Designing a Nanobody Against a Frigoribacterium Polyketide Cyclase/Dehydrase/Lipid Transport Protein

A largely helical surface that mixes exposed hydrocarbon with charged groups poses a twofold chemical problem. A binder must cover the nonpolar patches while finding partners for any charges from which it displaces water. Such was the site on this target, a Frigoribacterium protein of the polyketide cyclase/dehydrase/lipid transport family, possibly represented here by a single domain. No binding measurements enter this account; every structure and effect was predicted.

Target sequence: MMVTVQRSGGFAGLTRTWQVDVAAEPDTESWLVLLDLVPWSEAPAPTQPVQPDRFVWVISAETSPAKKAKLPEQQVTGPWRELVDRVREVSDAEGEGERGAAHDPTAPGHGA

Starting nanobody sequence: EVQLVESGGGLVQAGGSLRLSCVASGIILRTNFTAWYRQPPGNERDWVATIYQEVTRYADSVKGRFTVSRDNAKNTLYLQMNSLEPEDTATYYCWDFRARIWGQGTLVTVSS

Co-folded model of the target and the binder:
Amino acid sequence: MMVTVQRSGGFAGLTRTWQVDVAAEPDTESWLVLLDLVPWSEAPAPTQPVQPDRFVWVISAETSPAKKAKLPEQQVTGPWRELVDRVREVSDAEGEGERGAAHDPTAPGHGA
Amino acid sequence: EVQLVESGGGLVQAGGSLRLSCVASGIILRTNFTAWYRQPPGNERDWVATIYQEVTRYADSVKGRFTVSRDNAKNTLYLQMNSLEPEDTATYYCWDFRARIWGQGTLVTVSS
Repeated sequence: MMVTVQRSGGFAGLTRTWQVDVAAEPDTESWLVLLDLVPWSEAPAPTQPVQPDRFVWVISAETSPAKKAKLPEQQVTGPWRELVDRVREVSDAEGEGERGAAHDPTAPGHGA
Repeated sequence: EVQLVESGGGLVQAGGSLRLSCVASGIILRTNFTAWYRQPPGNERDWVATIYQEVTRYADSVKGRFTVSRDNAKNTLYLQMNSLEPEDTATYYCWDFRARIWGQGTLVTVSS
């Protein structure tokens, strides 16, 4: 089950994507709890106009049914912030490991 | 440095109670997503309970018998286990979703 976080906008309009297969994680059930806590369908009044120089986030999960949300940066709060930060961190750590650091690259004293 | 240290495990008779503690250092549990997992002998790790801010969730097998809580002043997570059964025998671990770290575990043995 893939959870995907995309960030678009900013000074160059660039899009970045992070993703995690939560079924492959050692803590799958913790991810499922977090996915249940985020307010996928909560829509207060329609949002104010998008801030053109701010990021926009698109978050999706391949649940049944699939869920998707599009949030301006200012609305990434609470459990949304936790989800976004965790997906980015796990995705980056998996990419870092794949780039061939056979050892922990954060370990001091192991110059190569 | 982030560390999680579990304690409070031991041998207890079926029907008894036990309270586990997980003391955290290097992180602040008040706003973290933290969970208890357990690993029965010879089996895979199972999710037990999660706490995130004021929200708690439990595995069906422990609901109504176990209570997770947090003491923010002591930066400590607790698991109160009541009406213990032999099936609850396991090494219990705390897990911090943000730091992605396990404690060393504390063994609970429930004898009939």

Residues were numbered sequentially along each chain, without an antibody numbering scheme. On the target, one helix presented Ser30, Trp31, Val33, Leu34 and Leu37, with the acids Glu25 and Asp27 in the loop before it and Asp36 near its end. A second helix carried Pro79, Glu82, Arg86 and Val90. The nanobody approached these with its three binding loops (CDR1, CDR2 and CDR3) and two framework residues, Tyr37 and Trp47. Each candidate was made by mutating the template, the best nanobody so far, and was compared with it.

Candidate 1. When valine was introduced in place of Trp95 and tyrosine in place of Phe97, both in CDR3, predicted binding weakened greatly. Trp95 had lain against the target's Asp27 and formed a hydrogen bond to it, while Phe97 had touched the target's Asp27, Ser30, Trp31, Leu34, Glu82 and Arg86. The candidate could not be placed reliably. Valine cannot donate the indole's hydrogen bond, and tyrosine adds a hydroxyl at a closely surrounded position, so either might have been responsible.

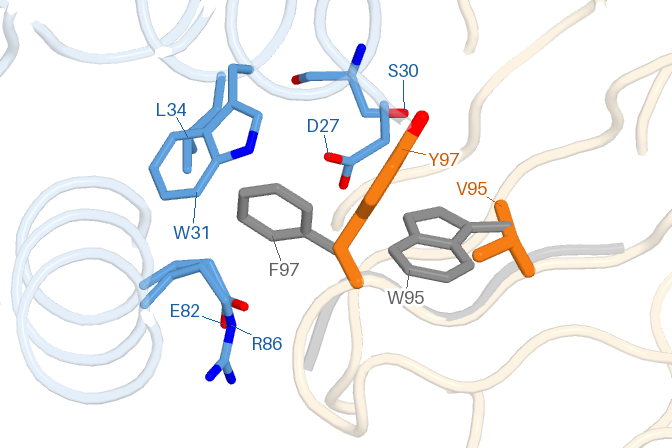
Valine in place of Trp95 and tyrosine in place of Phe97, laid onto the template's pose near the target's Asp27, Trp31 and Leu34, with old side chains gray, new ones orange and target residues blue. Only one of the repeated predictions is pictured each time, with dashes for its possible hydrogen bonds; the text goes by what most predictions agree on, which may be fewer bonds.

Candidate 2. With tryptophan in place of Phe33 in CDR1 and valine in place of Arg57 in CDR2, predicted binding was much weaker than for the template. Phe33 had rested on the target's Ser30, Val33, Leu34 and Glu82. Arg57 had lain across the target's Val33 and formed a salt bridge with Asp36. No dependable complex emerged, leaving both crowding by the larger ring and loss of the charge pair as possible causes.

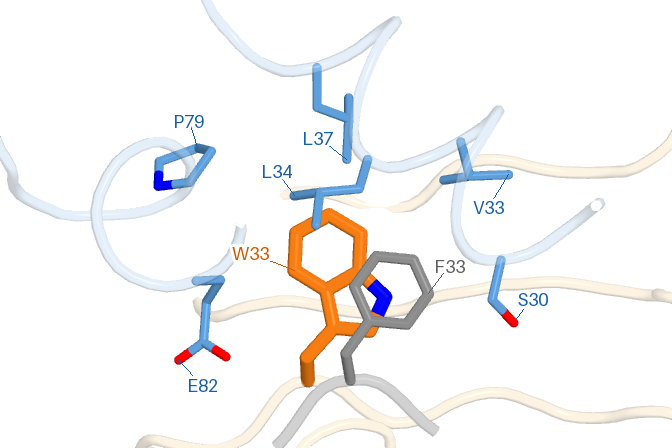
Tryptophan in place of Phe33, near the target's Ser30, Val33, Leu34 and Glu82.

Candidate 3. The predicted outcome of threonine in place of Arg98 and asparagine in place of Arg100 was a large loss of binding. These CDR3 arginines had paired with the target's Glu82 and Glu25, respectively, and Arg100 had also touched its Val90. The new binding geometry was uncertain, but short, neutral side chains could have preserved neither salt bridge.

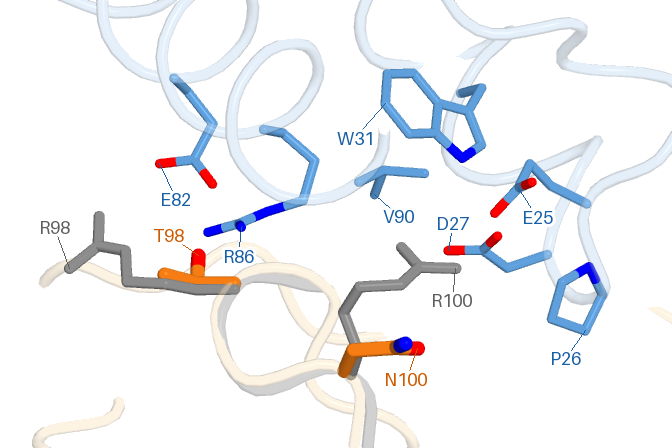
Threonine in place of Arg98 and asparagine in place of Arg100, laid onto the template's pose near the target's Glu25, Glu82, Arg86 and Val90.

Candidate 4. Owing to histidine in place of Arg57, the modelled complex weakened greatly, and its arrangement became unreliable. This mutation stood alone. Histidine is shorter than arginine and mostly uncharged at neutral pH, so it probably could not both cover the target's Val33 and pair with Asp36.

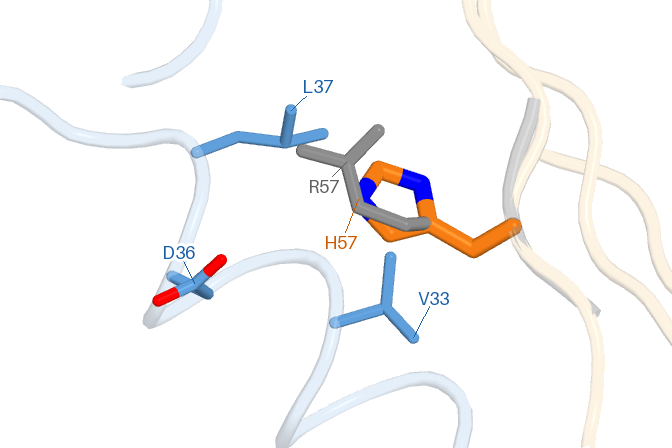
Histidine in place of Arg57, near the target's Val33, Asp36 and Leu37.

Candidate 5. When tryptophan was introduced in place of Arg98, predicted binding weakened. The arginine had formed a salt bridge with the target's Glu82 and a backbone hydrogen bond to Arg86, despite lying near that like charge. Tryptophan lay against the target's Glu82, Asp85 and Arg86 but made neither bond. The binder's Phe97 also lost touch with Glu82, and its Arg100 left the target's Val90 and came close to Arg86. A broad ring was apparently a poor exchange for the polar bonds.

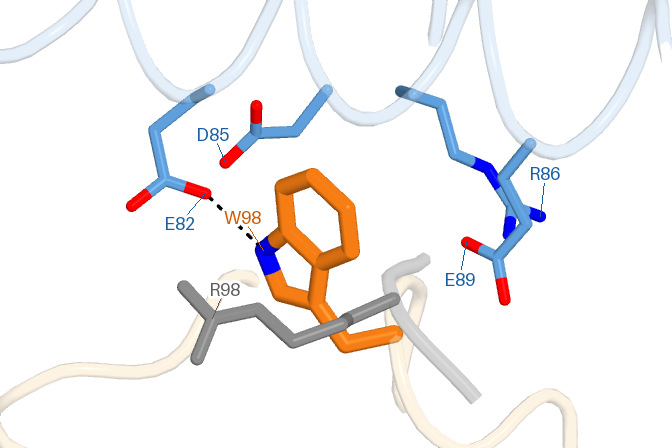
Tryptophan in place of Arg98, near the target's Glu82, Asp85 and Arg86.

Candidate 6. With leucine in place of Phe33, methionine in place of Thr34 and threonine in place of Val55, predicted binding was much stronger than for the template. Of the phenylalanine's four target neighbors, leucine kept only Leu34. Thr55, in CDR2, touched the target's Leu37 as valine had, and the binder's position 34 made no consistent contact before or after. A smaller residue at 33 may have let the surfaces fit more comfortably, but this candidate could not apportion the credit. It became the template, carrying all three mutations forward.

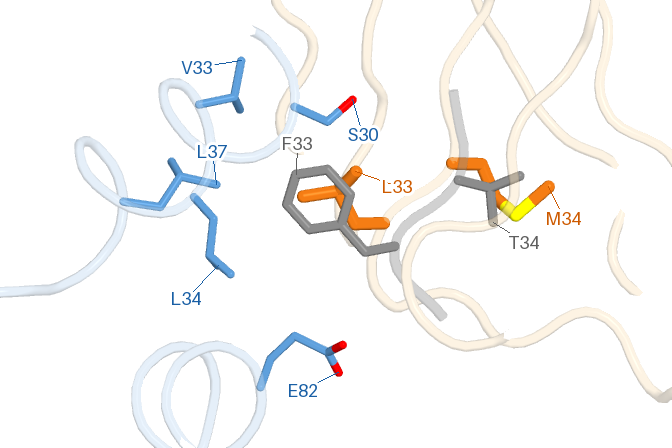
Leucine in place of Phe33 and methionine in place of Thr34, near the target's Ser30, Val33, Leu34 and Glu82.

Candidate 7. The predicted outcome of histidine in place of both Tyr52 and Thr55, with serine in place of Phe97, was a large loss of binding. The two CDR2 residues had shared the target's Leu37, with Tyr52 also covering Pro79, and Phe97 had spanned both helices. No trustworthy pose was found. Polar side chains plausibly covered these nonpolar surfaces less well, although the three effects were inseparable.

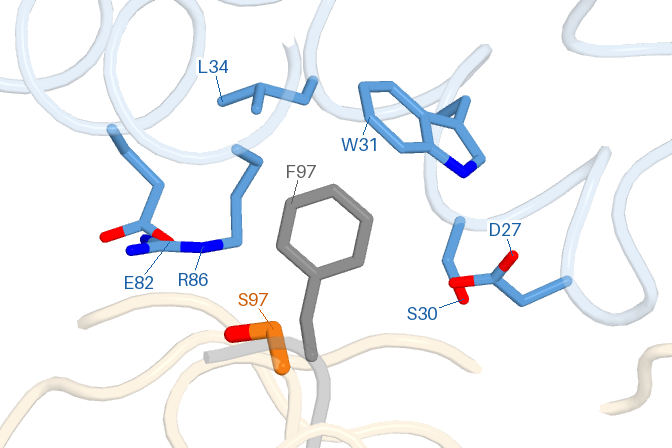
Serine in place of Phe97, laid onto the template's pose near the target's Ser30, Trp31, Leu34 and Arg86.

Candidate 8. Owing to arginine in place of Asn32 in CDR1, the modelled complex weakened greatly. Neither residue made lasting contact with the target, but CDR3's contacts shifted. The backbone of Phe97 gained a hydrogen bond to the target's Arg86, and Arg98 moved away from Arg86 and paired with Glu89. Meanwhile, Arg100 approached Arg86 and lost a salt bridge to the target's Asp27 that it had made in the template. These mixed changes did not readily explain so large a loss.

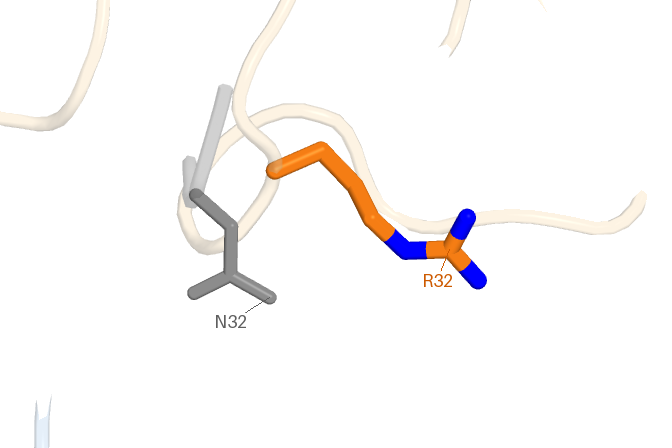
Arginine in place of Asn32, with the template laid onto the new pose and no target residue near enough to draw.

Candidate 9. When glutamine was introduced in place of Leu33, valine in place of Tyr52 and lysine in place of Arg100, predicted binding fell sharply, and the pose was in doubt. Glutamine put an amide where leucine had met the target's Leu34, and valine offered less reach toward Leu37 and Pro79. Lysine kept the charge but lacked the broad guanidinium that had engaged the target's Glu25 and Asp27. Any of these might have contributed.

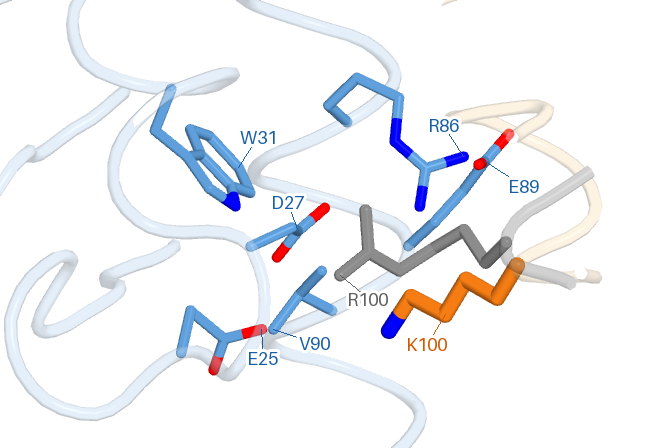
Lysine in place of Arg100, near the target's Glu25, Asp27, Trp31 and Val90.

Candidate 10. With leucine in place of Arg57, predicted binding was much weaker than for the template. Leucine only grazed the target's Val33 and could not pair with Asp36, and the binder's Thr55 lost its contact with the target's Leu37. Together with the histidine result, this suggested that the position needed length and positive charge, which hydrophobicity could not replace.

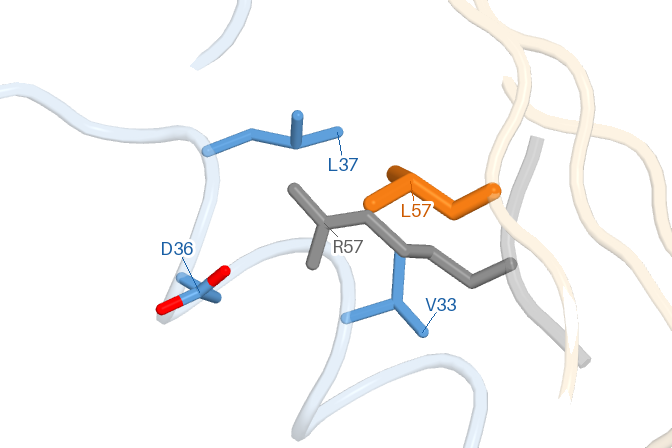
Leucine in place of Arg57, near the target's Val33, Asp36 and Leu37.

Candidate 11. The predicted outcome of phenylalanine in place of Leu33 was a large loss of binding. The ring touched the target's Glu82 as well as Leu34, but the binder's Arg100 lost its salt bridge to Asp27. Because this mutation restored the original residue while keeping Met34 and Thr55, it isolated leucine's advantage in that background. The bulkier ring may have prevented the binder from seating as well, even while touching more of the target.

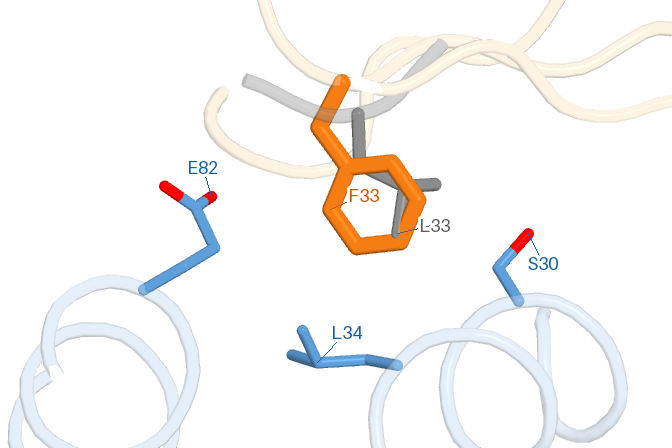
Phenylalanine in place of Leu33, with the template laid onto the new pose, near the target's Ser30, Leu34 and Glu82.

Candidate 12. Owing to aspartate in place of Leu33 and phenylalanine in place of Thr50 in CDR2, the modelled complex weakened greatly and had no well-defined arrangement. The original residues had rested on the target's Leu34 and Val33, respectively. A carboxylate was probably costly between the target's Leu34 and acidic Glu82, and a ring may have been too large at position 50, but neither was tested alone.

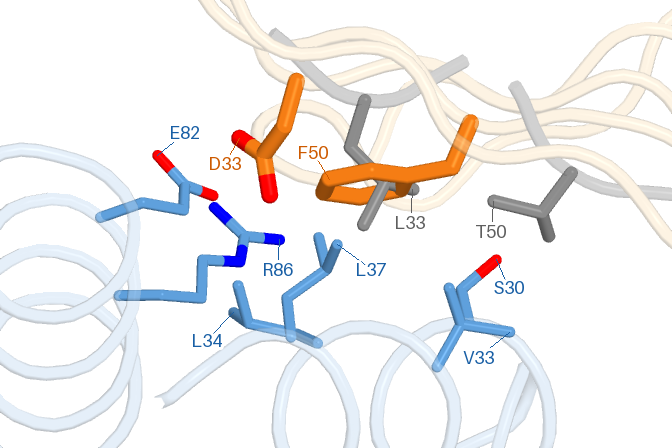
Aspartate in place of Leu33 and phenylalanine in place of Thr50, near the target's Val33, Leu34 and Glu82.

Candidate 13. When tryptophan was introduced in place of both Leu33 and Tyr52, predicted binding weakened greatly. The original pair had covered the target's Leu34, Leu37 and Pro79. Two indoles may have overfilled this region, although the predicted pose was too uncertain to show it.

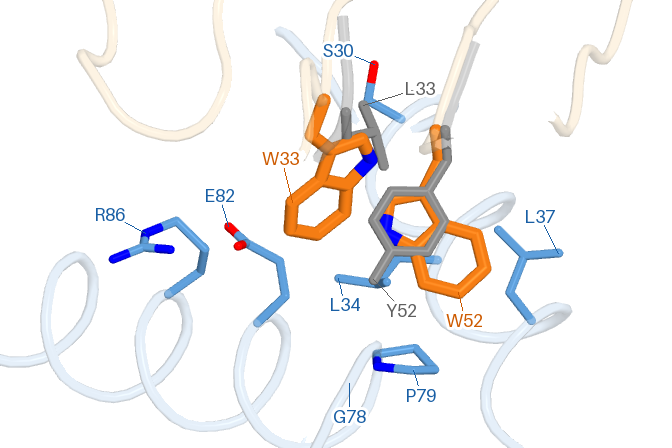
Tryptophan in place of Leu33 and Tyr52, laid onto the template's pose near the target's Leu34, Leu37 and Pro79.

Candidate 14. With isoleucine in place of Ala35, glycine in place of Phe97 and asparagine in place of Arg98, predicted binding was much weaker than for the template. Ala35, in CDR1, had just brushed the target's Ser30, Phe97 had reached across both helices, and Arg98 had lain against Arg86. No credible complex was obtained. Removing the ring was a likely cause, but added bulk at 35 and the lost charge at 98 could not be excluded.

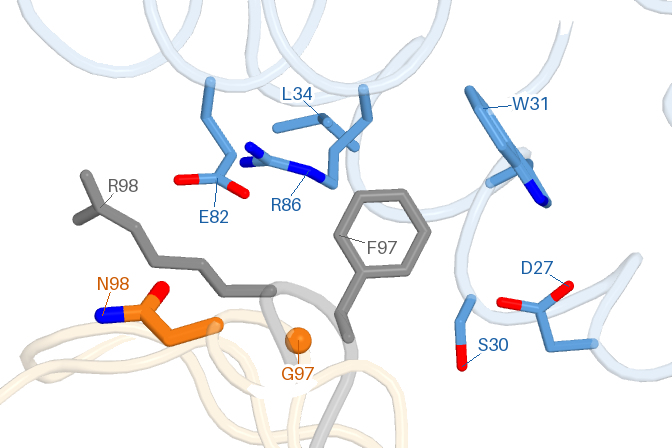
Glycine in place of Phe97 and asparagine in place of Arg98, laid onto the template's pose near the target's Trp31, Leu34, Glu82 and Arg86.

Candidate 15. The predicted outcome of serine in place of Thr50 and phenylalanine in place of Tyr52 was a loss of binding. Serine still touched the target's Val33, and phenylalanine kept Leu37 and Pro79 while adding Glu82. The binder's Leu33 also reached the target's Ser30. The contacts therefore did not explain the loss, which might have involved either the missing methyl or the missing hydroxyl.

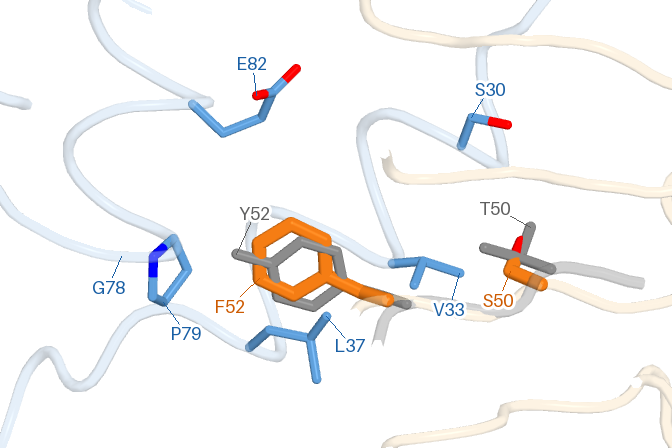
Serine in place of Thr50 and phenylalanine in place of Tyr52, near the target's Val33, Leu37, Pro79 and Glu82.

Candidate 16. Owing to leucine in place of Tyr52 and valine in place of Phe97, the modelled complex weakened greatly, and the binder could not be positioned with confidence. Both replacements were nonpolar, but they presumably lacked the breadth with which the rings had covered the target's Leu37 and Pro79 on one side and Trp31 and Leu34 on the other. Their separate costs remained unknown.

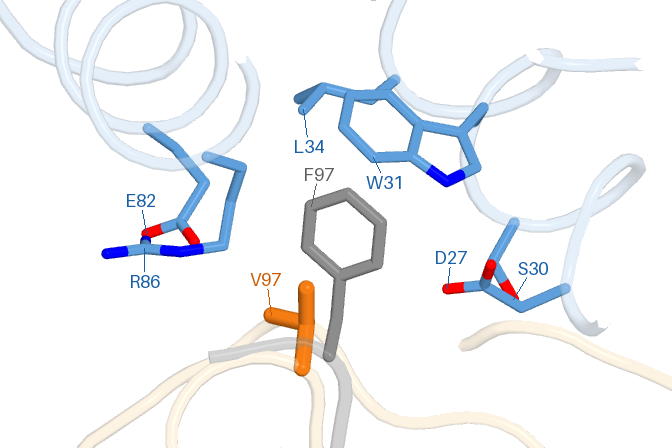
Valine in place of Phe97, laid onto the template's pose near the target's Ser30, Trp31, Leu34 and Glu82.

Candidate 17. When tryptophan alone was introduced in place of Tyr52, predicted binding fell sharply. The indole kept the contacts with the target's Leu37 and Pro79 and added Gly78, so lost contact was not the explanation. Since no replacement at this position had helped, tyrosine's particular shape and hydroxyl may have suited this edge of the site.

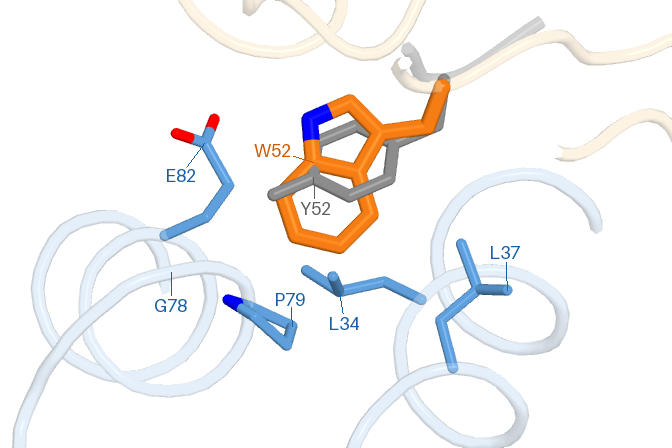
Tryptophan in place of Tyr52, near the target's Leu34, Leu37, Gly78 and Pro79.

Candidate 18. With glutamate in place of Arg30 in CDR1 and glycine in place of Gln53 in CDR2, predicted binding was stronger than for the template. Neither position touched the target consistently, before or after. However, the binder's Tyr52 now reached the target's Leu34, and its Arg100 met the target's Trp31. Glycine may have let CDR2 settle differently, but neither mutation could be credited alone. Both were carried forward in the new template.

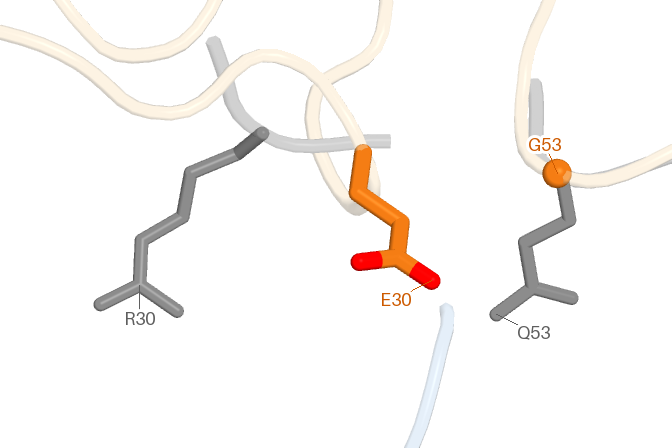
Glutamate in place of Arg30 and glycine in place of Gln53, with the previous template laid onto the new pose and no target residue near enough to draw.

Candidate 19. The predicted outcome of isoleucine in place of Leu29 in CDR1 was a gain in binding. Neither isomer made steady contact with the target, so the interface offered no explanation. The different branching may have altered how the loop was supported. The mutation was retained.

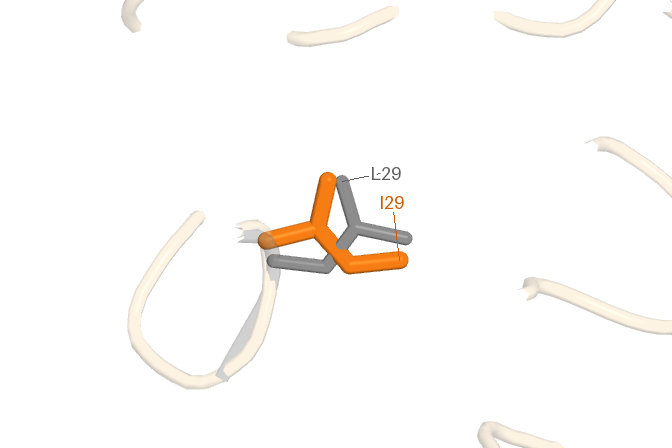
Isoleucine in place of Leu29, with no target residue near enough to draw.

Candidate 19 was the best design overall, with a confidently modelled interface and much stronger predicted binding than the starting nanobody. It carried six mutations: Ile29, Glu30, Leu33, Met34, Gly53 and Thr55.

Final nanobody sequence: EVQLVESGGGLVQAGGSLRLSCVASGIIIETNLMAWYRQPPGNERDWVATIYGETTRYADSVKGRFTVSRDNAKNTLYLQMNSLEPEDTATYYCWDFRARIWGQGTLVTVSS

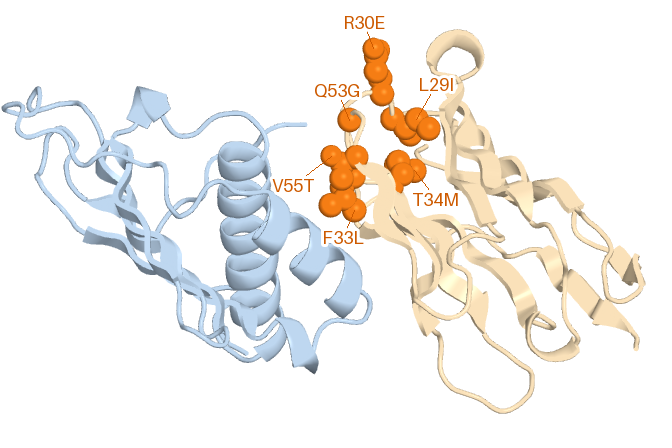
The final complex, with the target pale blue, the binder pale orange and the side chains that differ from the start shown as orange spheres.

The predictions favored a closely fitted nonpolar center on the binder. Leu33 met the target's Leu34, Tyr52 covered Leu34, Leu37 and Pro79, and the small Thr50 and Thr55 rested on Val33 and Leu37. The binder's Phe97 spanned both helices and Trp95 formed a hydrogen bond to the target's Asp27, although these two were changed only alongside other residues. In the framework, never mutated, Tyr37 formed hydrogen bonds to the target's Asp27 and Ser30, and Trp47 lay against Glu29.

Around this center, the predictions favored long, positively charged side chains facing the target's acids. Arg57 paired with Asp36, Arg98 with Glu82, and Arg100 with Glu25 and Asp27, the evidence being clearest at position 57. Loop positions outside the interface also mattered, in both directions. What the predictions argued against was neutralizing those arginines, placing an aromatic ring at binder position 33, enlarging Tyr52 or putting arginine at position 32, and every candidate that replaced Phe97 also fared poorly. Additional contact alone was no guide to better predicted binding.